Target, bacterial large ribosomal subunit protein bL21: MYAIVEIAGLQYKVEKDQQLFVNRLAGEAGDEVKFDRVLLTDNGTITVGAPVIDGVTVVAKIVEHVKGDKVIVFKKKRRKGYQKSNGHRQQFTKIEVASIG

Starting nanobody: EVQLVESGGGLVQPGGSLRLSCAASGFALSTNNLSWVRQAPGKGLEWIGRIASNGGPDYNPSLKSLVTISRDNSKNTLYLQMNSLRAEDTATYYCAKAVLHATSDGRITRYFAYWGQGTTVTVSS

Backbone model:
């Protein structure tokens, strides 16, 4: 069984017991998180939301918050205003899916 | 299912000490967060502190000098040690587990979804 869930603006395919990285969430390691924006489930029969499936929730636990690899952003819009950023690390949250239902 | 059972409350004199216990089931305390919260008679809820799964306890700054939170993962039990108790510490003490909820409108809210029955501490001479 899997679901398509929207977390922090992005869509993810999730299964029970899966660990995944999502955009930084509020909270801290050890917190339980419930996500209501479930767009699709498949348990042998596909159910599709319009846009979300009522009464279905993905429950996960926050494992840790991490920073990703540095991303250097180059701007070419202004000739005299070019700036090299000192690096930017995207912030992510590792979660573990506990249940889909 | 999550269940929380507090124990160890009772009558204690001012200046005394007391250790409360919270037996947890339905989740492993080693990988989950759990808080202590109290409610004095006729007052609102006051957060005492918590144990974090990946670190040490965090405390309400106003209570930090009076309390110590610890855990025993082998017994799946959270503890609250209180020292130098005062009459104002008279309250019902709860352990509580917070949940974050990402609602369909995209907001994330935090609330205590699971509570024990509470254990009463009375500090009186």
């Amino acid at each position: 069984m899997y679901a398509i869930v929207e977390i922090a603006g992005l869509q993810y395919k999730v299964e029970k017991d899966q660990q995944l990285f999502v955009n930084r969430l509020a909270g801290e390691a050890g917190d339980e998180v419930k996500f209501d924006r479930v767009l699709l489930t498949d348990n042998g029969t596909i159910t599709v939301g319009a846009p979300v499936i009522d009464g279905v929730t993905v429950v996960a636990k926050i494992v840790e918050h991490v920073k990703g690899d540095k991303v250097i952003v180059f701007k070419k819009k202004r000739r005299k205003g070019y700036q090299k950023s000192n690096g930017h690390r995207q912030q992510f949250t590792k979660i573990e899916v506990a249940s889909i239902g | 299912e999550v269940q929380l059972v507090e124990s160890g409350g009772g009558l204690v004199q001012p200046g005394g000490s007391l250790r409360l216990s919270c037996a947890a089931s339905g989740f492993a305390l080693s990988t989950n967060n759990l808080s202590w919260v109290r409610q004095a008679p006729g007052k609102g809820l006051e957060w005492i502190g918590r144990i974090a799964s990946n670190g040490g306890p965090d405390y309400n700054p106003s209570l930090k000098s009076l309390v110590t939170i610890s855990r025993d993962n082998s017994k799946n039990t959270l503890y609250l040690q209180m020292n130098s108790l005062r009459a104002e510490d008279t309250a019902t003490y709860y352990c509580a587990k917070a949940v974050l909820h990402a609602t369909s409108d995209g907001r994330i809210t935090r609330y205590f979804a699971y509570w024990g029955q509470g254990t009463t501490v009375t500090v009186s001479s």

The site centers on target residues E28 to R37, a loop, a strand and another loop, with K61 on a nearby strand. It is rich in acidic side chains and offers backbone groups for hydrogen bonding. Numbering is sequential along each chain, not by an antibody scheme. All structures and outcomes here are computed rather than measured, and real binding may differ.

## Design 1: R50N and L100A

Binder R50, in CDR2, forms a salt bridge with target E28, while L100, in CDR3, rests against target D31 and V33 and pairs with the backbone of E32 and K34. For this binder, R50N with L100A is predicted to hinder binding severely. No reliable pose emerges. Losing either the charge or the nonpolar bulk could be responsible, and the start remains the running best.

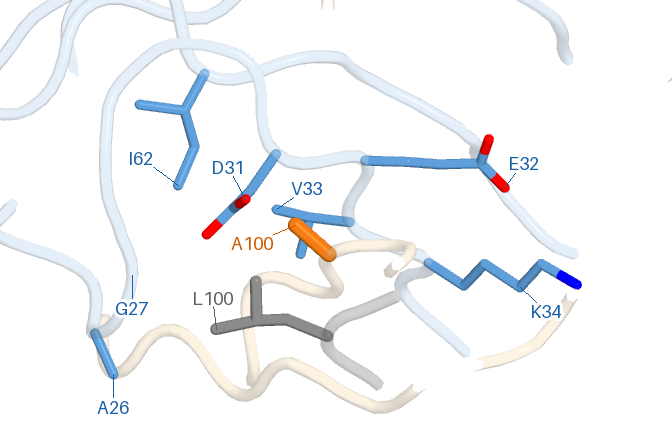
L100A laid onto the starting pose near target D31 to K34, with the old side chain gray, the new one orange and target residues blue. Dashes in these pictures mark polar contacts in a single prediction; a bond that most other predictions lack is treated as absent in the text.

## Design 2: N33F

Binder N33, in CDR1, hydrogen-bonds to target D31 and the backbone of A29 and G30. The N33F variant is predicted to bind far worse and is dropped. It cannot be placed with confidence, perhaps because a bulky ring cannot supply the amide's hydrogen bonds.

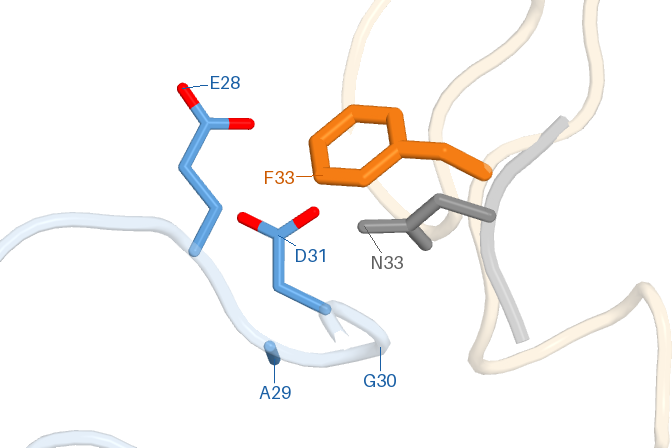
N33F beside target E28, A29, G30 and D31.

## Design 3: L100W

The binder's L100 side chain touches target D31 and V33. In the model, the L100W mutant looks like an improvement, and it becomes the running best. Tryptophan keeps the backbone pairing, reaches target A26 and G27, and hydrogen-bonds to D31, so its broad ring and NH probably both help. Elsewhere, binder Y114 gains a hydrogen bond to target E32, while binder T31 loses its backbone bond to target K61 and binder R110 its salt bridge to target D31.

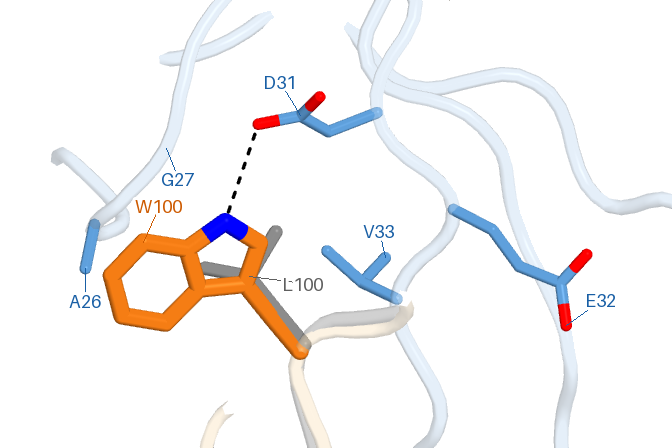
L100W beside target A26, G27, D31, E32 and V33.

## Design 4: T31F and W100L

Binder T31, in CDR1, hydrogen-bonds to target K61, and binder W100 covers target A26, G27, D31 and V33. Together, T31F and W100L are expected to hinder binding greatly, and neither is kept. There is no dependable pose. Since the start docks with leucine at 100, the phenylalanine likely adds damage of its own.

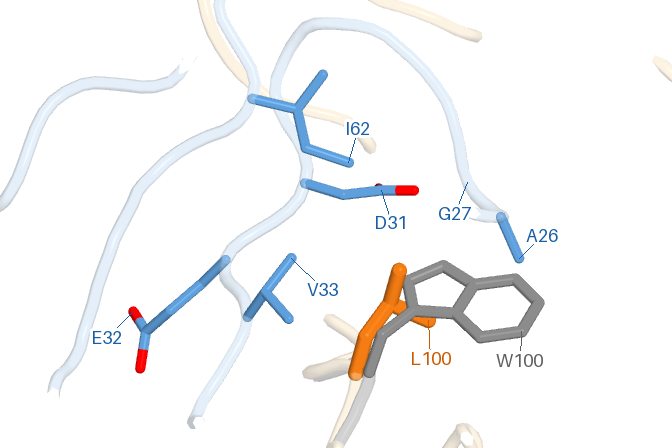
W100L near target A26, G27, D31 and V33.

## Design 5: W100D

The ring of binder W100 both lies against target D31 and hydrogen-bonds to it. The W100D variant binds far worse in the prediction, so tryptophan stays. No convincing complex forms. Aspartate plausibly gives up the packing while bringing a negative charge toward D31.

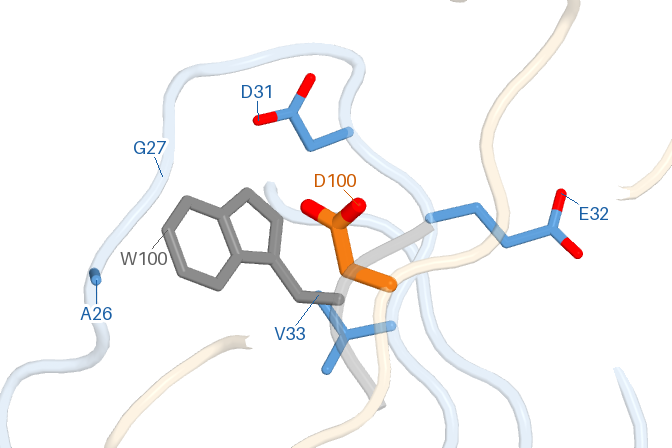
W100D near target A26, G27, D31, E32 and V33.

## Design 6: A102R

Binder A102, in CDR3, pairs with the backbone of target K34 and D36 and touches F35. The A102R mutant looks like a computed step forward and is carried on. Arginine makes the same contacts, so they do not explain the gain, though a positive charge may suit this acidic site.

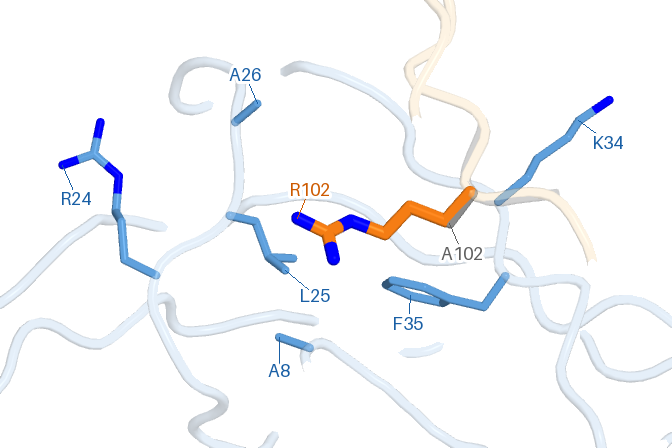
A102R among target A8, L25, K34 and F35.

## Design 7: P57T

Binder P57, in CDR2, has no lasting contact with the target. For this binder, P57T is predicted to be about binding-neutral, and the running best stands. Threonine also stays clear of the target, and binder S53 loses its hydrogen bond to the target A29 backbone at no evident cost.

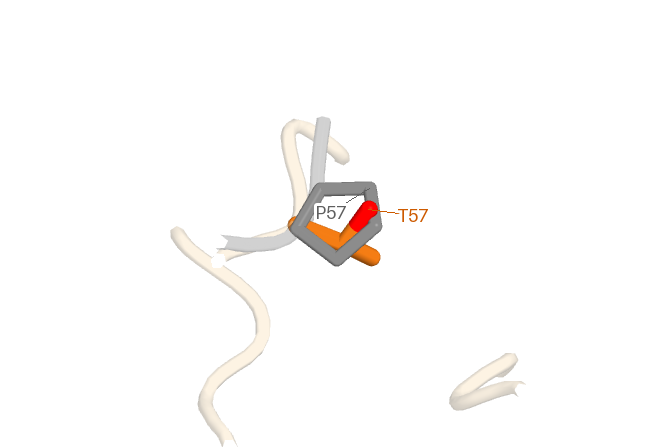
P57T, with no target residue close enough to draw.

## Design 8: T103Y

Binder T103, in CDR3, only grazes target D36 and R37. The T103Y variant is predicted to bind better and becomes the running best. Tyrosine touches the same residues just as lightly, leaving the gain unexplained.

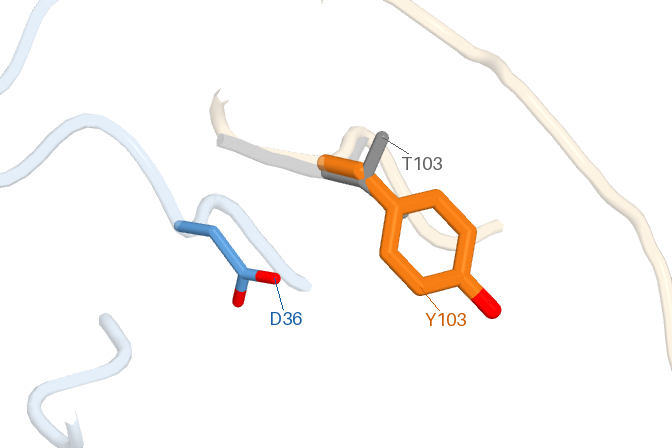
T103Y beside target D36.

## Design 9: H101D

Binder H101, in CDR3, sits against target K34 and D36 and hydrogen-bonds to D36. Honestly, the modelled H101D mutant looks like a large step backward, and it is set aside. It has no trustworthy pose, possibly because aspartate repels target D36.

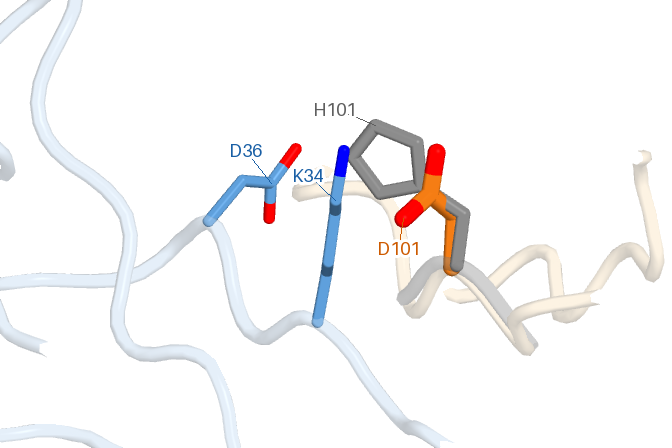
H101D beside target K34 and D36.

## Design 10: N33R and N54G

Binder N33 bonds to target A29, G30 and D31, while binder N54, in CDR2, just brushes target A29. N33R with N54G is predicted to hinder binding, so the pair is dropped. Arginine forms a salt bridge with target D31 but lacks the bond to A29, and glycine makes no stable contact. Binder R50 also loses its bridge to target E28, and binder S53 its bond to target A29. These losses may outweigh the new bridge, though neither change is isolated.

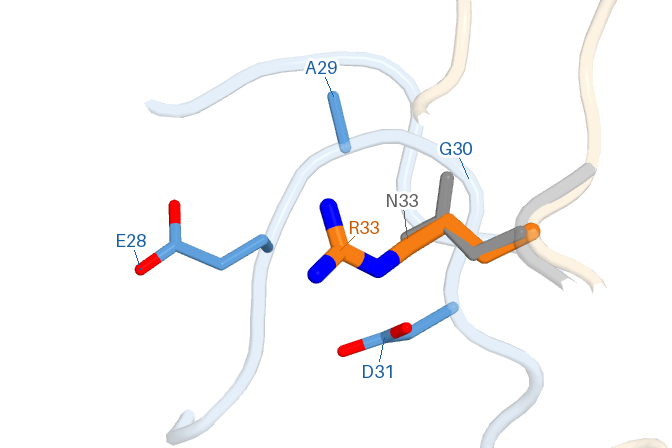
N33R beside target E28, A29, G30 and D31.

## Design 11: P57T and D58K

In CDR2, binder P57 lies off the target, while D58 holds a negative charge near target E28. The variant with P57T and D58K is expected to bind better, and both are carried forward. Neither new residue contacts the target steadily. Binder N33 gains a hydrogen bond to target E28, while binder S53 and V99 lose their contacts with target A29 and K34, respectively. Because P57T alone is about neutral, relief of repulsion by D58K is the likelier cause.

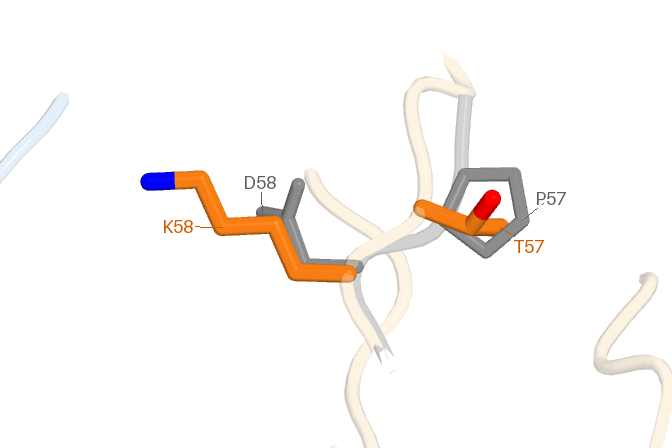
D58K and P57T, with no target residue close enough to draw.

## Design 12: N32E and N33T

In CDR1, binder N32 skims target G30 and K61, and binder N33 bonds to target E28 through D31. With N32E and N33T, the modelled mutant looks like a major step backward and is not kept. Glutamate forms a salt bridge with target K61, and threonine retains the bonds to the target backbone but not those to E28 and D31. Binder K97 loses its bridge to target E32, and binder R102 a contact it has by now made with target L25. Binder R50, S53 and V99 regain contacts, apparently too little to compensate, and the blame cannot be split between the changes.

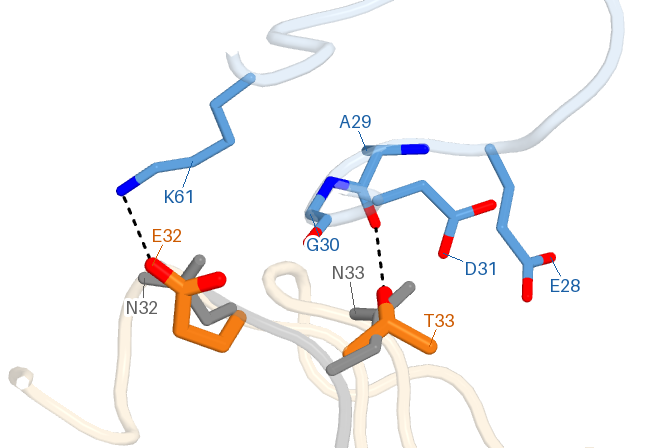
N33T and N32E near target E28 to D31 and K61.

## Design 13: R50N

Binder R50 pairs its charge with target E28. For this binder, R50N alone is predicted to hinder binding, so arginine stays. Asparagine hydrogen-bonds to E28, binder K58 takes over the salt bridge, and binder S53 again bonds to target A29. The long arginine seems to serve this glutamate better than the substitute arrangement does.

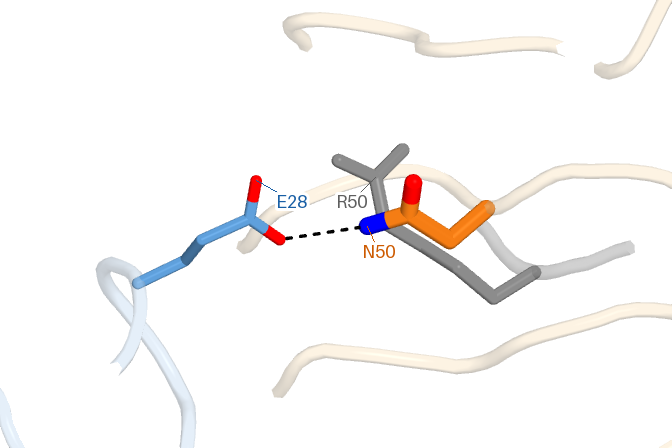
R50N beside target E28.

## Design 14: Y114I

Binder Y114, in CDR3, hydrogen-bonds to target E32. The Y114I variant is computed to bind worse and is dropped. Isoleucine makes no consistent contact, although binder V99 again touches target K34. The missing hydroxyl and shorter reach are the likely cost.

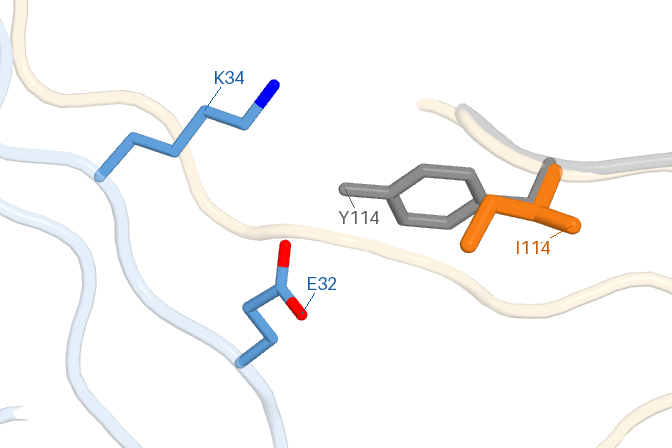
Y114I near target E32 and K34.

## Design 15: W100F

Binder W100 spans target A26, G27, D31 and V33. In the prediction, the W100F mutant looks like a step backward, and tryptophan is retained. Phenylalanine keeps the backbone pairing and most of the packing, but loses target V33 and the hydrogen bond to D31. An aromatic ring alone appears not to match the indole.

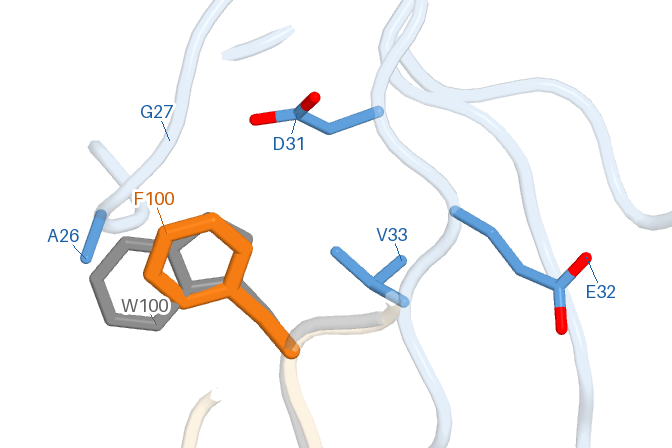
W100F beside target A26, G27, D31, E32 and V33.

## Design 16: H101D

Binder H101 still lies against target K34 and bonds to D36, now in a design carrying T57 and K58. Here too, H101D is predicted to hinder binding severely and is rejected. Again no reliable pose emerges, consistent with repulsion from target D36.

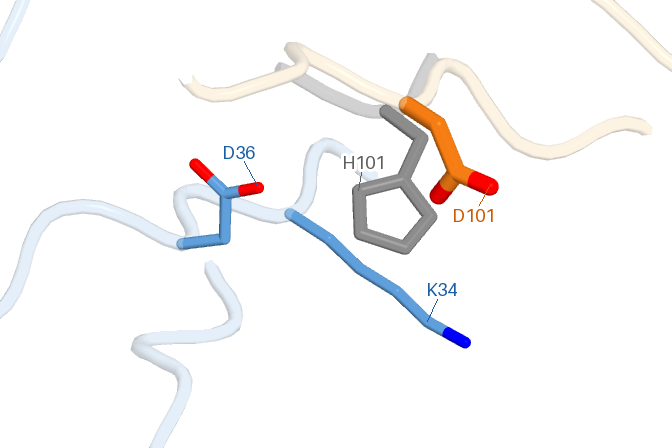
H101D with target K34 and D36.

## The overall best

Design 11 is the best overall, carrying P57T, D58K, L100W, A102R and T103Y. It is predicted to bind far better than the start, with a confidently modelled interface.

Final sequence: EVQLVESGGGLVQPGGSLRLSCAASGFALSTNNLSWVRQAPGKGLEWIGRIASNGGTKYNPSLKSLVTISRDNSKNTLYLQMNSLRAEDTATYYCAKAVWHRYSDGRITRYFAYWGQGTTVTVSS

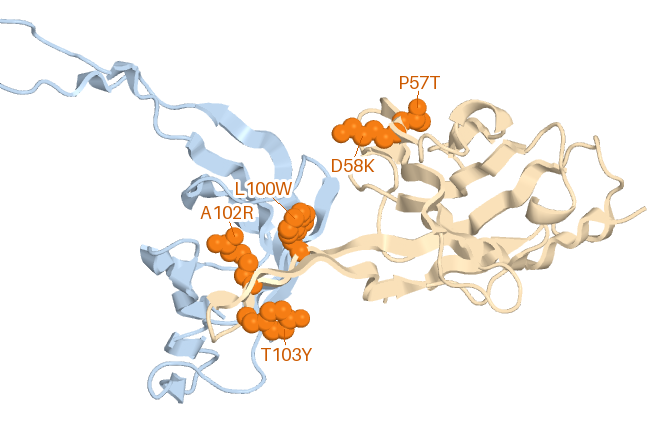
The whole final complex, target pale blue and binder pale orange, with side chains that differ from the start as orange spheres.

The predictions favor a CDR3 whose backbone, at positions 100 and 102, pairs with target E32, K34 and D36. Tryptophan is the best residue tried at binder 100, offering broad packing and a hydrogen bond to target D31, and histidine at binder 101 suits target D36. Binder R102 and Y103 are also preferred, for reasons the contacts leave open.

Around this core, the target's acids favor positive charges and hydrogen-bond donors: binder R50 for target E28, binder K97 and Y114 for target E32, and the compact amide of binder N33 for target E28 to D31. Binder T31 and the S104 backbone hold the edges at target K61 and R37.

The predictions disfavor aspartate at binder 100, 101 and probably 58, smaller side chains at 100, and removing the charge at 50 or the hydrogen bond at 114. Every design that replaces binder N33 fares worse, even those that gain a new salt bridge.